Nanobody variants against the bacterial ribonuclease P protein

The target is the protein component of bacterial ribonuclease P.

Target sequence: MHATKDDIKATSRLTQQAAFDSLRKTKIRWVSKGFALQAMQATTPSEQLGFCIIASKKTAKSAVLRNRMRRRLRAVALEILPHHAKSGMDYMVVARKDAPTLGIEELRRDMVWCLKRLDLLKDVS

Starting nanobody, numbered sequentially rather than by an antibody scheme: QVQLQESGGGLVQPGGSLRLSCAASGFTFSKYWMYWVRQAPEKGLEWVSVILHSGGIKYYADSVKGRFTVSRDNAKNTLYLQMNSLKPEDAAQYYCAKEDWSSPDPDSGVRGQGTQVTVSS

Predicted starting complex, target first:
Amino acid sequence: MHATKDDIKATSRLTQQAAFDSLRKTKIRWVSKGFALQAMQATTPSEQLGFCIIASKKTAKSAVLRNRMRRRLRAVALEILPHHAKSGMDYMVVARKDAPTLGIEELRRDMVWCLKRLDLLKDVS
Amino acid sequence: QVQLQESGGGLVQPGGSLRLSCAASGFTFSKYWMYWVRQAPEKGLEWVSVILHSGGIKYYADSVKGRFTVSRDNAKNTLYLQMNSLKPEDAAQYYCAKEDWSSPDPDSGVRGQGTQVTVSS
Repeated sequence: MHATKDDIKATSRLTQQAAFDSLRKTKIRWVSKGFALQAMQATTPSEQLGFCIIASKKTAKSAVLRNRMRRRLRAVALEILPHHAKSGMDYMVVARKDAPTLGIEELRRDMVWCLKRLDLLKDVS
Repeated sequence: QVQLQESGGGLVQPGGSLRLSCAASGFTFSKYWMYWVRQAPEKGLEWVSVILHSGGIKYYADSVKGRFTVSRDNAKNTLYLQMNSLKPEDAAQYYCAKEDWSSPDPDSGVRGQGTQVTVSS
């Protein structure tokens, strides 16, 4: 295991270490102030969205702070990714130091912007 | 080449409403995210709202959420901001801004000349 349970919050679909390792190494990546958004083509087709949240000790030594990062980013990801992200992909949200202090609407805006930059934003109807 | 012209500002009492407009030309309006930002005297630019290409996705700064509504009419190349329940702290010069490719930061985009909103007795 390259990351601890405290460093990872994932959907049930991303329980396999191989999927996590692929997402960590992906070139499909865009960075915003509060997080990096990373994606990889899913190896198992599913209608359910696969994603995980990473807040590592490199980003913040305090476990309390990492938990706040994960809670905020998970709330944003649950709202944004299922509704706006292209299917057939697994996603990883990697916390950056500003994640606990940015406004929640700014994090939402920035996650949609990262999807746009990666050409992973669903067609809007 | 890119031109943005804001209008609709004015003087209102607290609790009042205004509707701002932004006429856009010199670019393909429907392909860009559009922003509202504002600047009060001796303050930096503050992000107010963003609206995506089709108008289906909108985000608002916490200070205005629930009171302001952004919209766009891509056929008329026009961006709107409906401002309700105005407060003294909403008084500012309001600008519309076109997205910049590299950043979602409202400071990075092309802006118009602005329109003044004054909220006072």

All structures and binding outcomes here are computed predictions, not measurements.

What happens if we mutate the nanobody's proline 104 to threonine, in CDR3, where the proline rests against the target's Trp113? The variant scores below the starting design, which remains the parent sequence. No reliable complex emerges, so we can only infer that proline's ring shapes the loop or suits the flat tryptophan face.

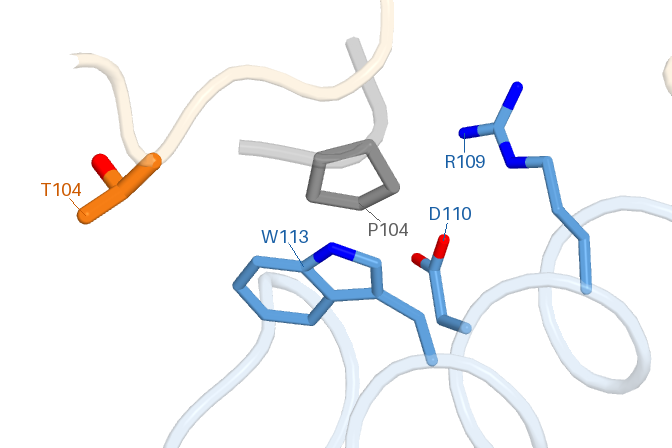
Proline 104 to threonine, overlaid on the parent's pose near target Arg109, Asp110 and Trp113, with the old side chain gray, the new one orange and target residues blue. The close-ups each come from a single predicted structure, whose polar contacts are dashed; the text counts only contacts that most of the models share.

What about tyrosine 35 to tryptophan, at a CDR1 position that just grazes target Arg109? This is predicted to impair binding, and the mutation is dropped. The nanobody's placement becomes uncertain, perhaps because the larger ring does not fit.

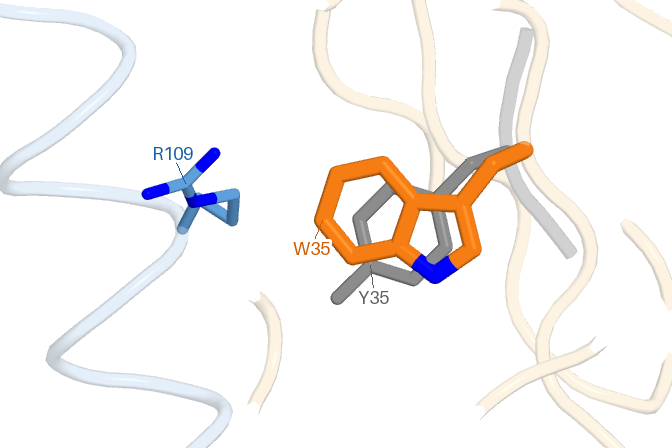
Tyrosine 35 to tryptophan, beside target Arg109.

How does proline 104 to tryptophan fare, replacing the ring that lies on target Trp113 with an aromatic one? It is a predicted loss, with no dependable pose, and the parent stands. Since a small polar residue and a large aromatic both fall short, proline's backbone constraint may be what matters.

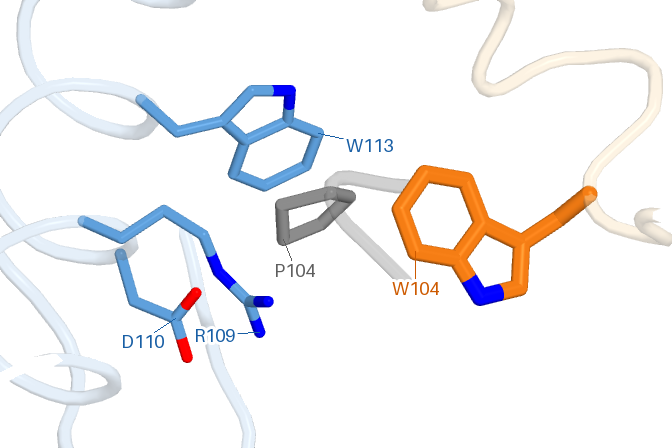
Proline 104 to tryptophan, overlaid on the parent's pose near target Arg109, Asp110 and Trp113.

And next door, serine 103 to tryptophan, where the serine only brushes target Trp113? By the model, this variant is less likely to bind, so serine stays. Its position on the target is unsettled, and one possibility is that the added bulk distorts CDR3.

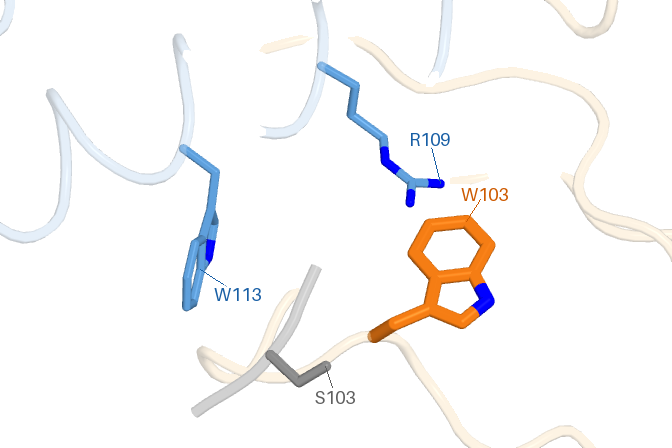
Serine 103 to tryptophan, overlaid on the parent's pose near target Arg109 and Trp113.

What if we combine tyrosine 59 to phenylalanine with tryptophan 101 to aspartate? In CDR2, Tyr59 lies against the target's helical residues Ile80, Arg108, Arg109 and Val112. In CDR3, Trp101 leans on target Arg117 and makes a backbone hydrogen bond to it.

The pair scores above the parent sequence and replaces it. Phe59 keeps the same neighbors, while Asp101 keeps the hydrogen bond but gives up the packing. Removing a hydroxyl may suit the nonpolar Ile80 and Val112, although this variant alone cannot assign the credit.

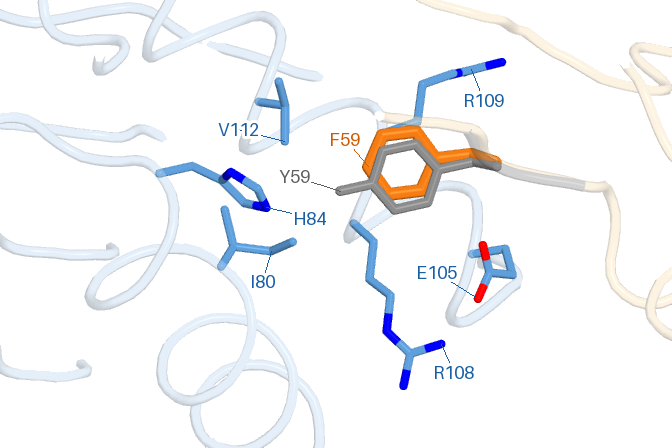
Tyrosine 59 to phenylalanine, among target Ile80, His84, Glu105, Arg108, Arg109 and Val112.

What would you expect from valine 50 to glutamine together with proline 104 to tyrosine? Val50, in CDR2, sits against target Arg109, and Pro104 against target Trp113. The predicted loss is large, and neither mutation is kept. The model finds no convincing arrangement. Losing proline again is a plausible cause, but the longer, polar glutamine may contribute.

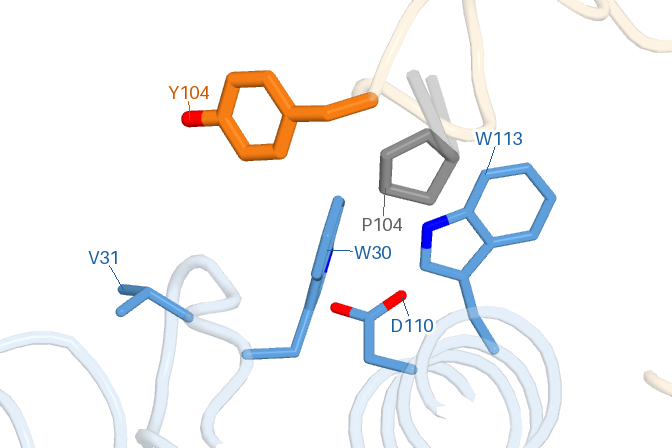
Proline 104 to tyrosine, overlaid on the parent's pose near target Trp30, Val31, Asp110 and Trp113.

Does it matter if we return phenylalanine 59 to tyrosine, adding a hydroxyl to the ring that meets target Ile80, Arg108, Arg109 and Val112? The variant scores far below the parent and cannot be placed reliably, so Phe59 stays. This isolates position 59: with Asp101 present, phenylalanine is strongly preferred. Burying the hydroxyl may carry a cost, one that the starting design, with Trp101, could better absorb.

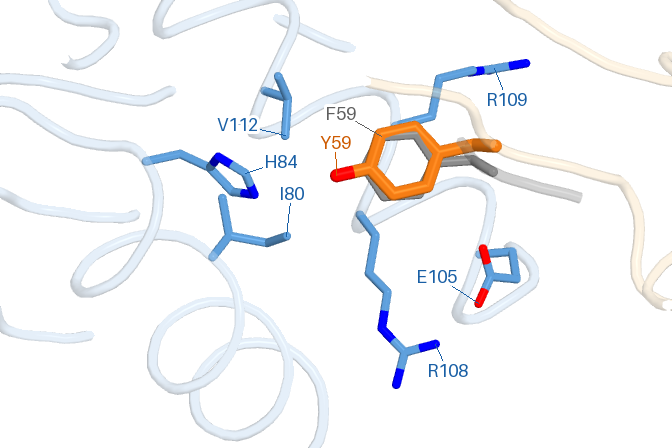
Phenylalanine 59 to tyrosine, among target Ile80, His84, Glu105, Arg108, Arg109 and Val112.

What does glycine 56 to isoleucine do, at a CDR2 position with no consistent target contact? It scores about level with the parent and is not adopted. The isoleucine finds no lasting partner either, which probably explains the indifference.

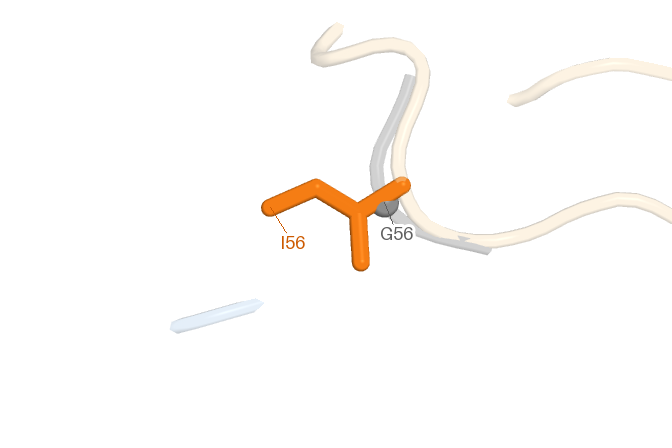
Glycine 56 to isoleucine, with no target residue close enough to draw.

How about leucine 52 to phenylalanine plus aspartate 100 to threonine? Leu52 in CDR2 lightly touches target Val112, and Asp100 in CDR3 skims target Trp113. Together they are predicted to impair binding, leaving the parent unchanged. Without a trustworthy complex, the contacts cannot tell us whether added bulk or lost charge is responsible.

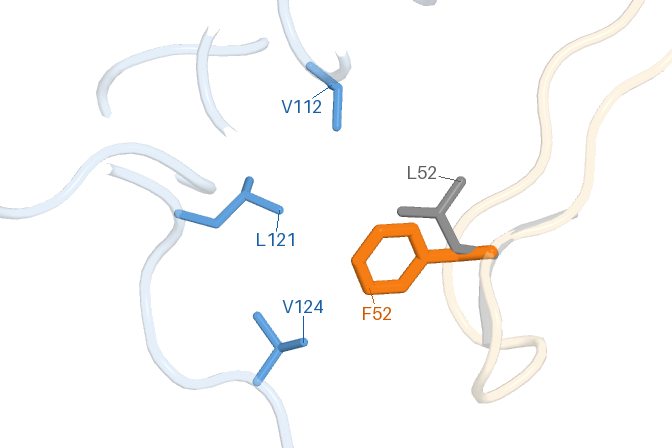
Leucine 52 to phenylalanine, near target Val112, Leu121 and Val124.

What follows from serine 54 to histidine along with aspartate 101 to tryptophan? Ser54, in CDR2, hardly reaches target Val124, and Asp101 has its backbone hydrogen bond to target Arg117.

The result is a predicted gain, and this becomes the parent sequence. His54 now rests on Val124, while the restored Trp101 keeps the hydrogen bond and lies against target Trp30 and Arg117. Both rings probably cover more target surface than the residues they replace, but their contributions cannot be separated.

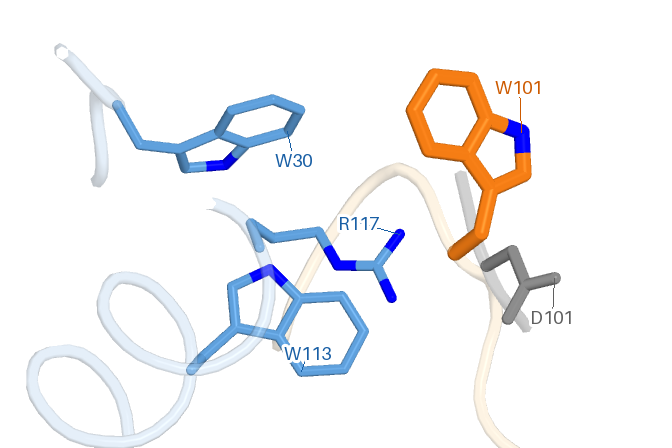
Aspartate 101 to tryptophan, near target Trp30, Trp113 and Arg117.

What about tyrosine 35 to isoleucine, given that the tyrosine now makes glancing contact with target Arg109 and Trp113? By the model, the variant is far less likely to bind, and Tyr35 is retained. Ile35 has no persistent target contact. Elsewhere, nanobody Glu99 gains a salt bridge to target Arg117, but Phe59 loses target Ile80. Since tryptophan also scores below tyrosine here, Tyr35 may have the size and shape to support the surrounding interface.

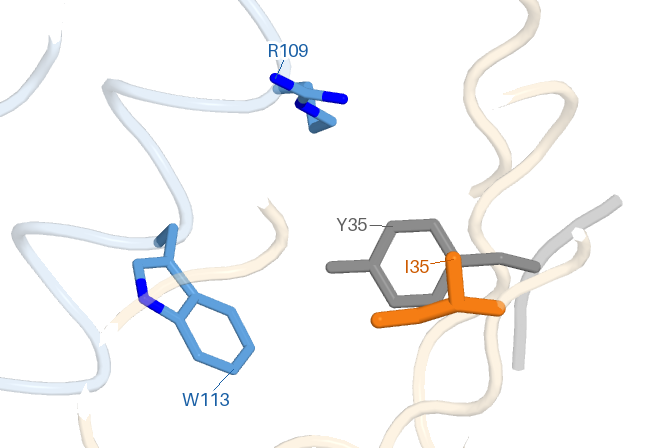
Tyrosine 35 to isoleucine, near target Arg109 and Trp113.

How does glycine 56 to isoleucine fare in the present parent, where the glycine still lacks a regular target partner? It is predicted to improve binding and is carried forward. Ile56 now meets target Val124, a natural pairing of nonpolar side chains. The mutation was neutral before His54 and Trp101 came in, so those changes may have brought this loop within reach of the valine.

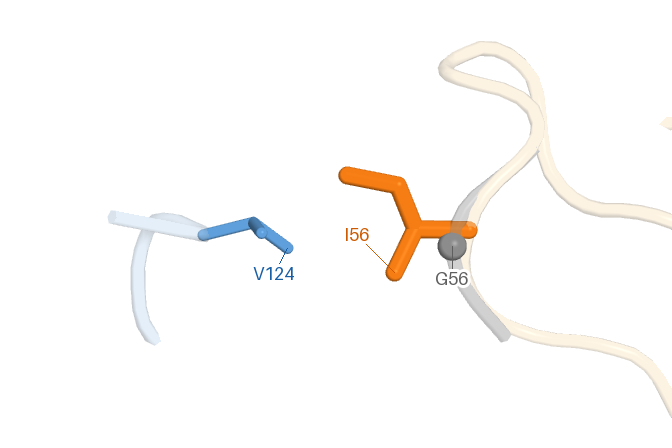
Glycine 56 to isoleucine, beside target Val124.

What comes of the nanobody's serine 108 to alanine, at a CDR3 position with no sustained hold on the target? Predicted binding is essentially unchanged, and the parent keeps serine. Alanine does not engage the target either, so the hydroxyl seems to matter little.

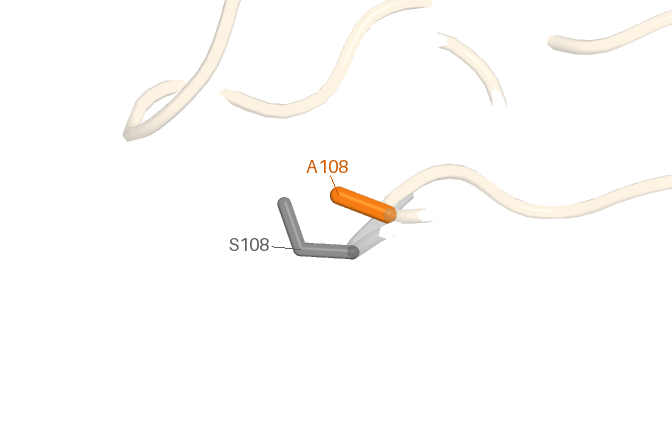
Serine 108 to alanine, with no target residue near enough to show.

What happens with tryptophan 33 to phenylalanine, in CDR1, where the ring presses on Val112, Trp113 and Lys116 of a target helix? This variant scores above the parent sequence and succeeds it. Phe33 keeps those partners and adds target Leu121. Nanobody Lys31 gains a backbone hydrogen bond to target Lys116, and Tyr35 settles against target Arg109 as Phe59 lets go of it. The smaller ring may allow CDR1 to sit closer to the helix.

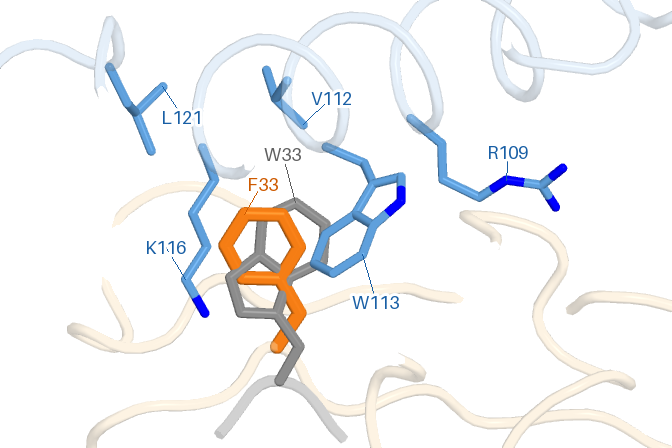
Tryptophan 33 to phenylalanine, among target Arg109, Val112, Trp113, Lys116 and Leu121.

And valine 50 to tyrosine with serine 102 to asparagine? Val50 rests on target Arg109, while Ser102 in CDR3 grazes target Trp30. The outcome is a large predicted loss, and both mutations are set aside.

Tyr50 still contacts Arg109 and hydrogen bonds to its backbone, Asn102 brushes target Trp113, and nanobody Glu99 gains a hydrogen bond to that tryptophan. In the framework, however, Trp47 loses target Glu106 and Arg109, and Lys65 loses its salt bridge to target Glu105. The bulky tyrosine may push the framework off the helix, though the asparagine could share the blame.

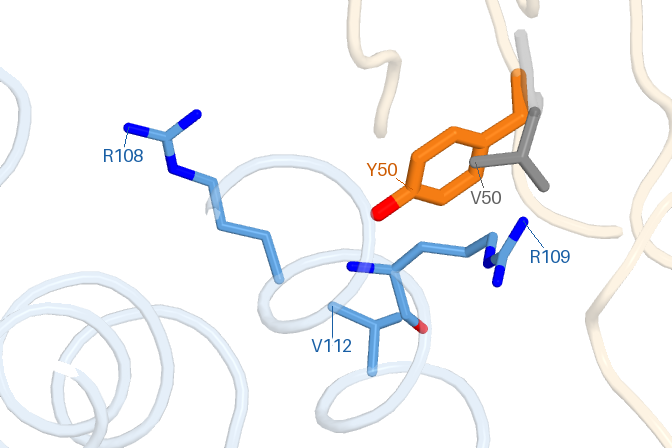
Valine 50 to tyrosine, near target Arg108, Arg109 and Val112.

The best design overall carries Phe33, His54, Ile56 and Phe59, with position 101 back at its original tryptophan. It scores far above the start, and its interface is predicted with confidence.

Final sequence: QVQLQESGGGLVQPGGSLRLSCAASGFTFSKYFMYWVRQAPEKGLEWVSVILHHGIIKFYADSVKGRFTVSRDNAKNTLYLQMNSLKPEDAAQYYCAKEDWSSPDPDSGVRGQGTQVTVSS

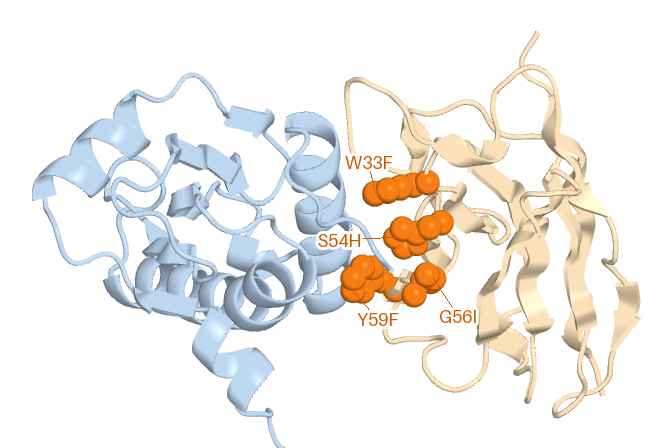
The whole final complex, with the target pale blue, the nanobody pale orange and side chains that differ from the start as orange spheres.

So what does this target want from a binder? The predictions favor close, largely nonpolar packing along the target helix from Glu105 to Arg117. On the nanobody, that means phenylalanines at 33 and 59 around target Val112, Tyr35, Trp47 and a compact Val50 against target Arg109, Pro104 on target Trp113, and Trp101 on target Arg117. His54 and Ile56 extend the surface to target Val124. Salt bridges join nanobody Lys65, Glu99 and Asp105 to target Glu105, Lys116 and Lys33, respectively, though no variant mutates those positions.

The predictions disfavor replacing Pro104 or Tyr35, placing tryptophan at 103, and restoring the hydroxyl at 59, at least alongside Asp101. Larger residues at 50 and 52 also look unfavorable, but that evidence comes only from paired mutations. Added bulk is favored where it reaches Val124, and looks costly where it unsettles the existing fit along the helix.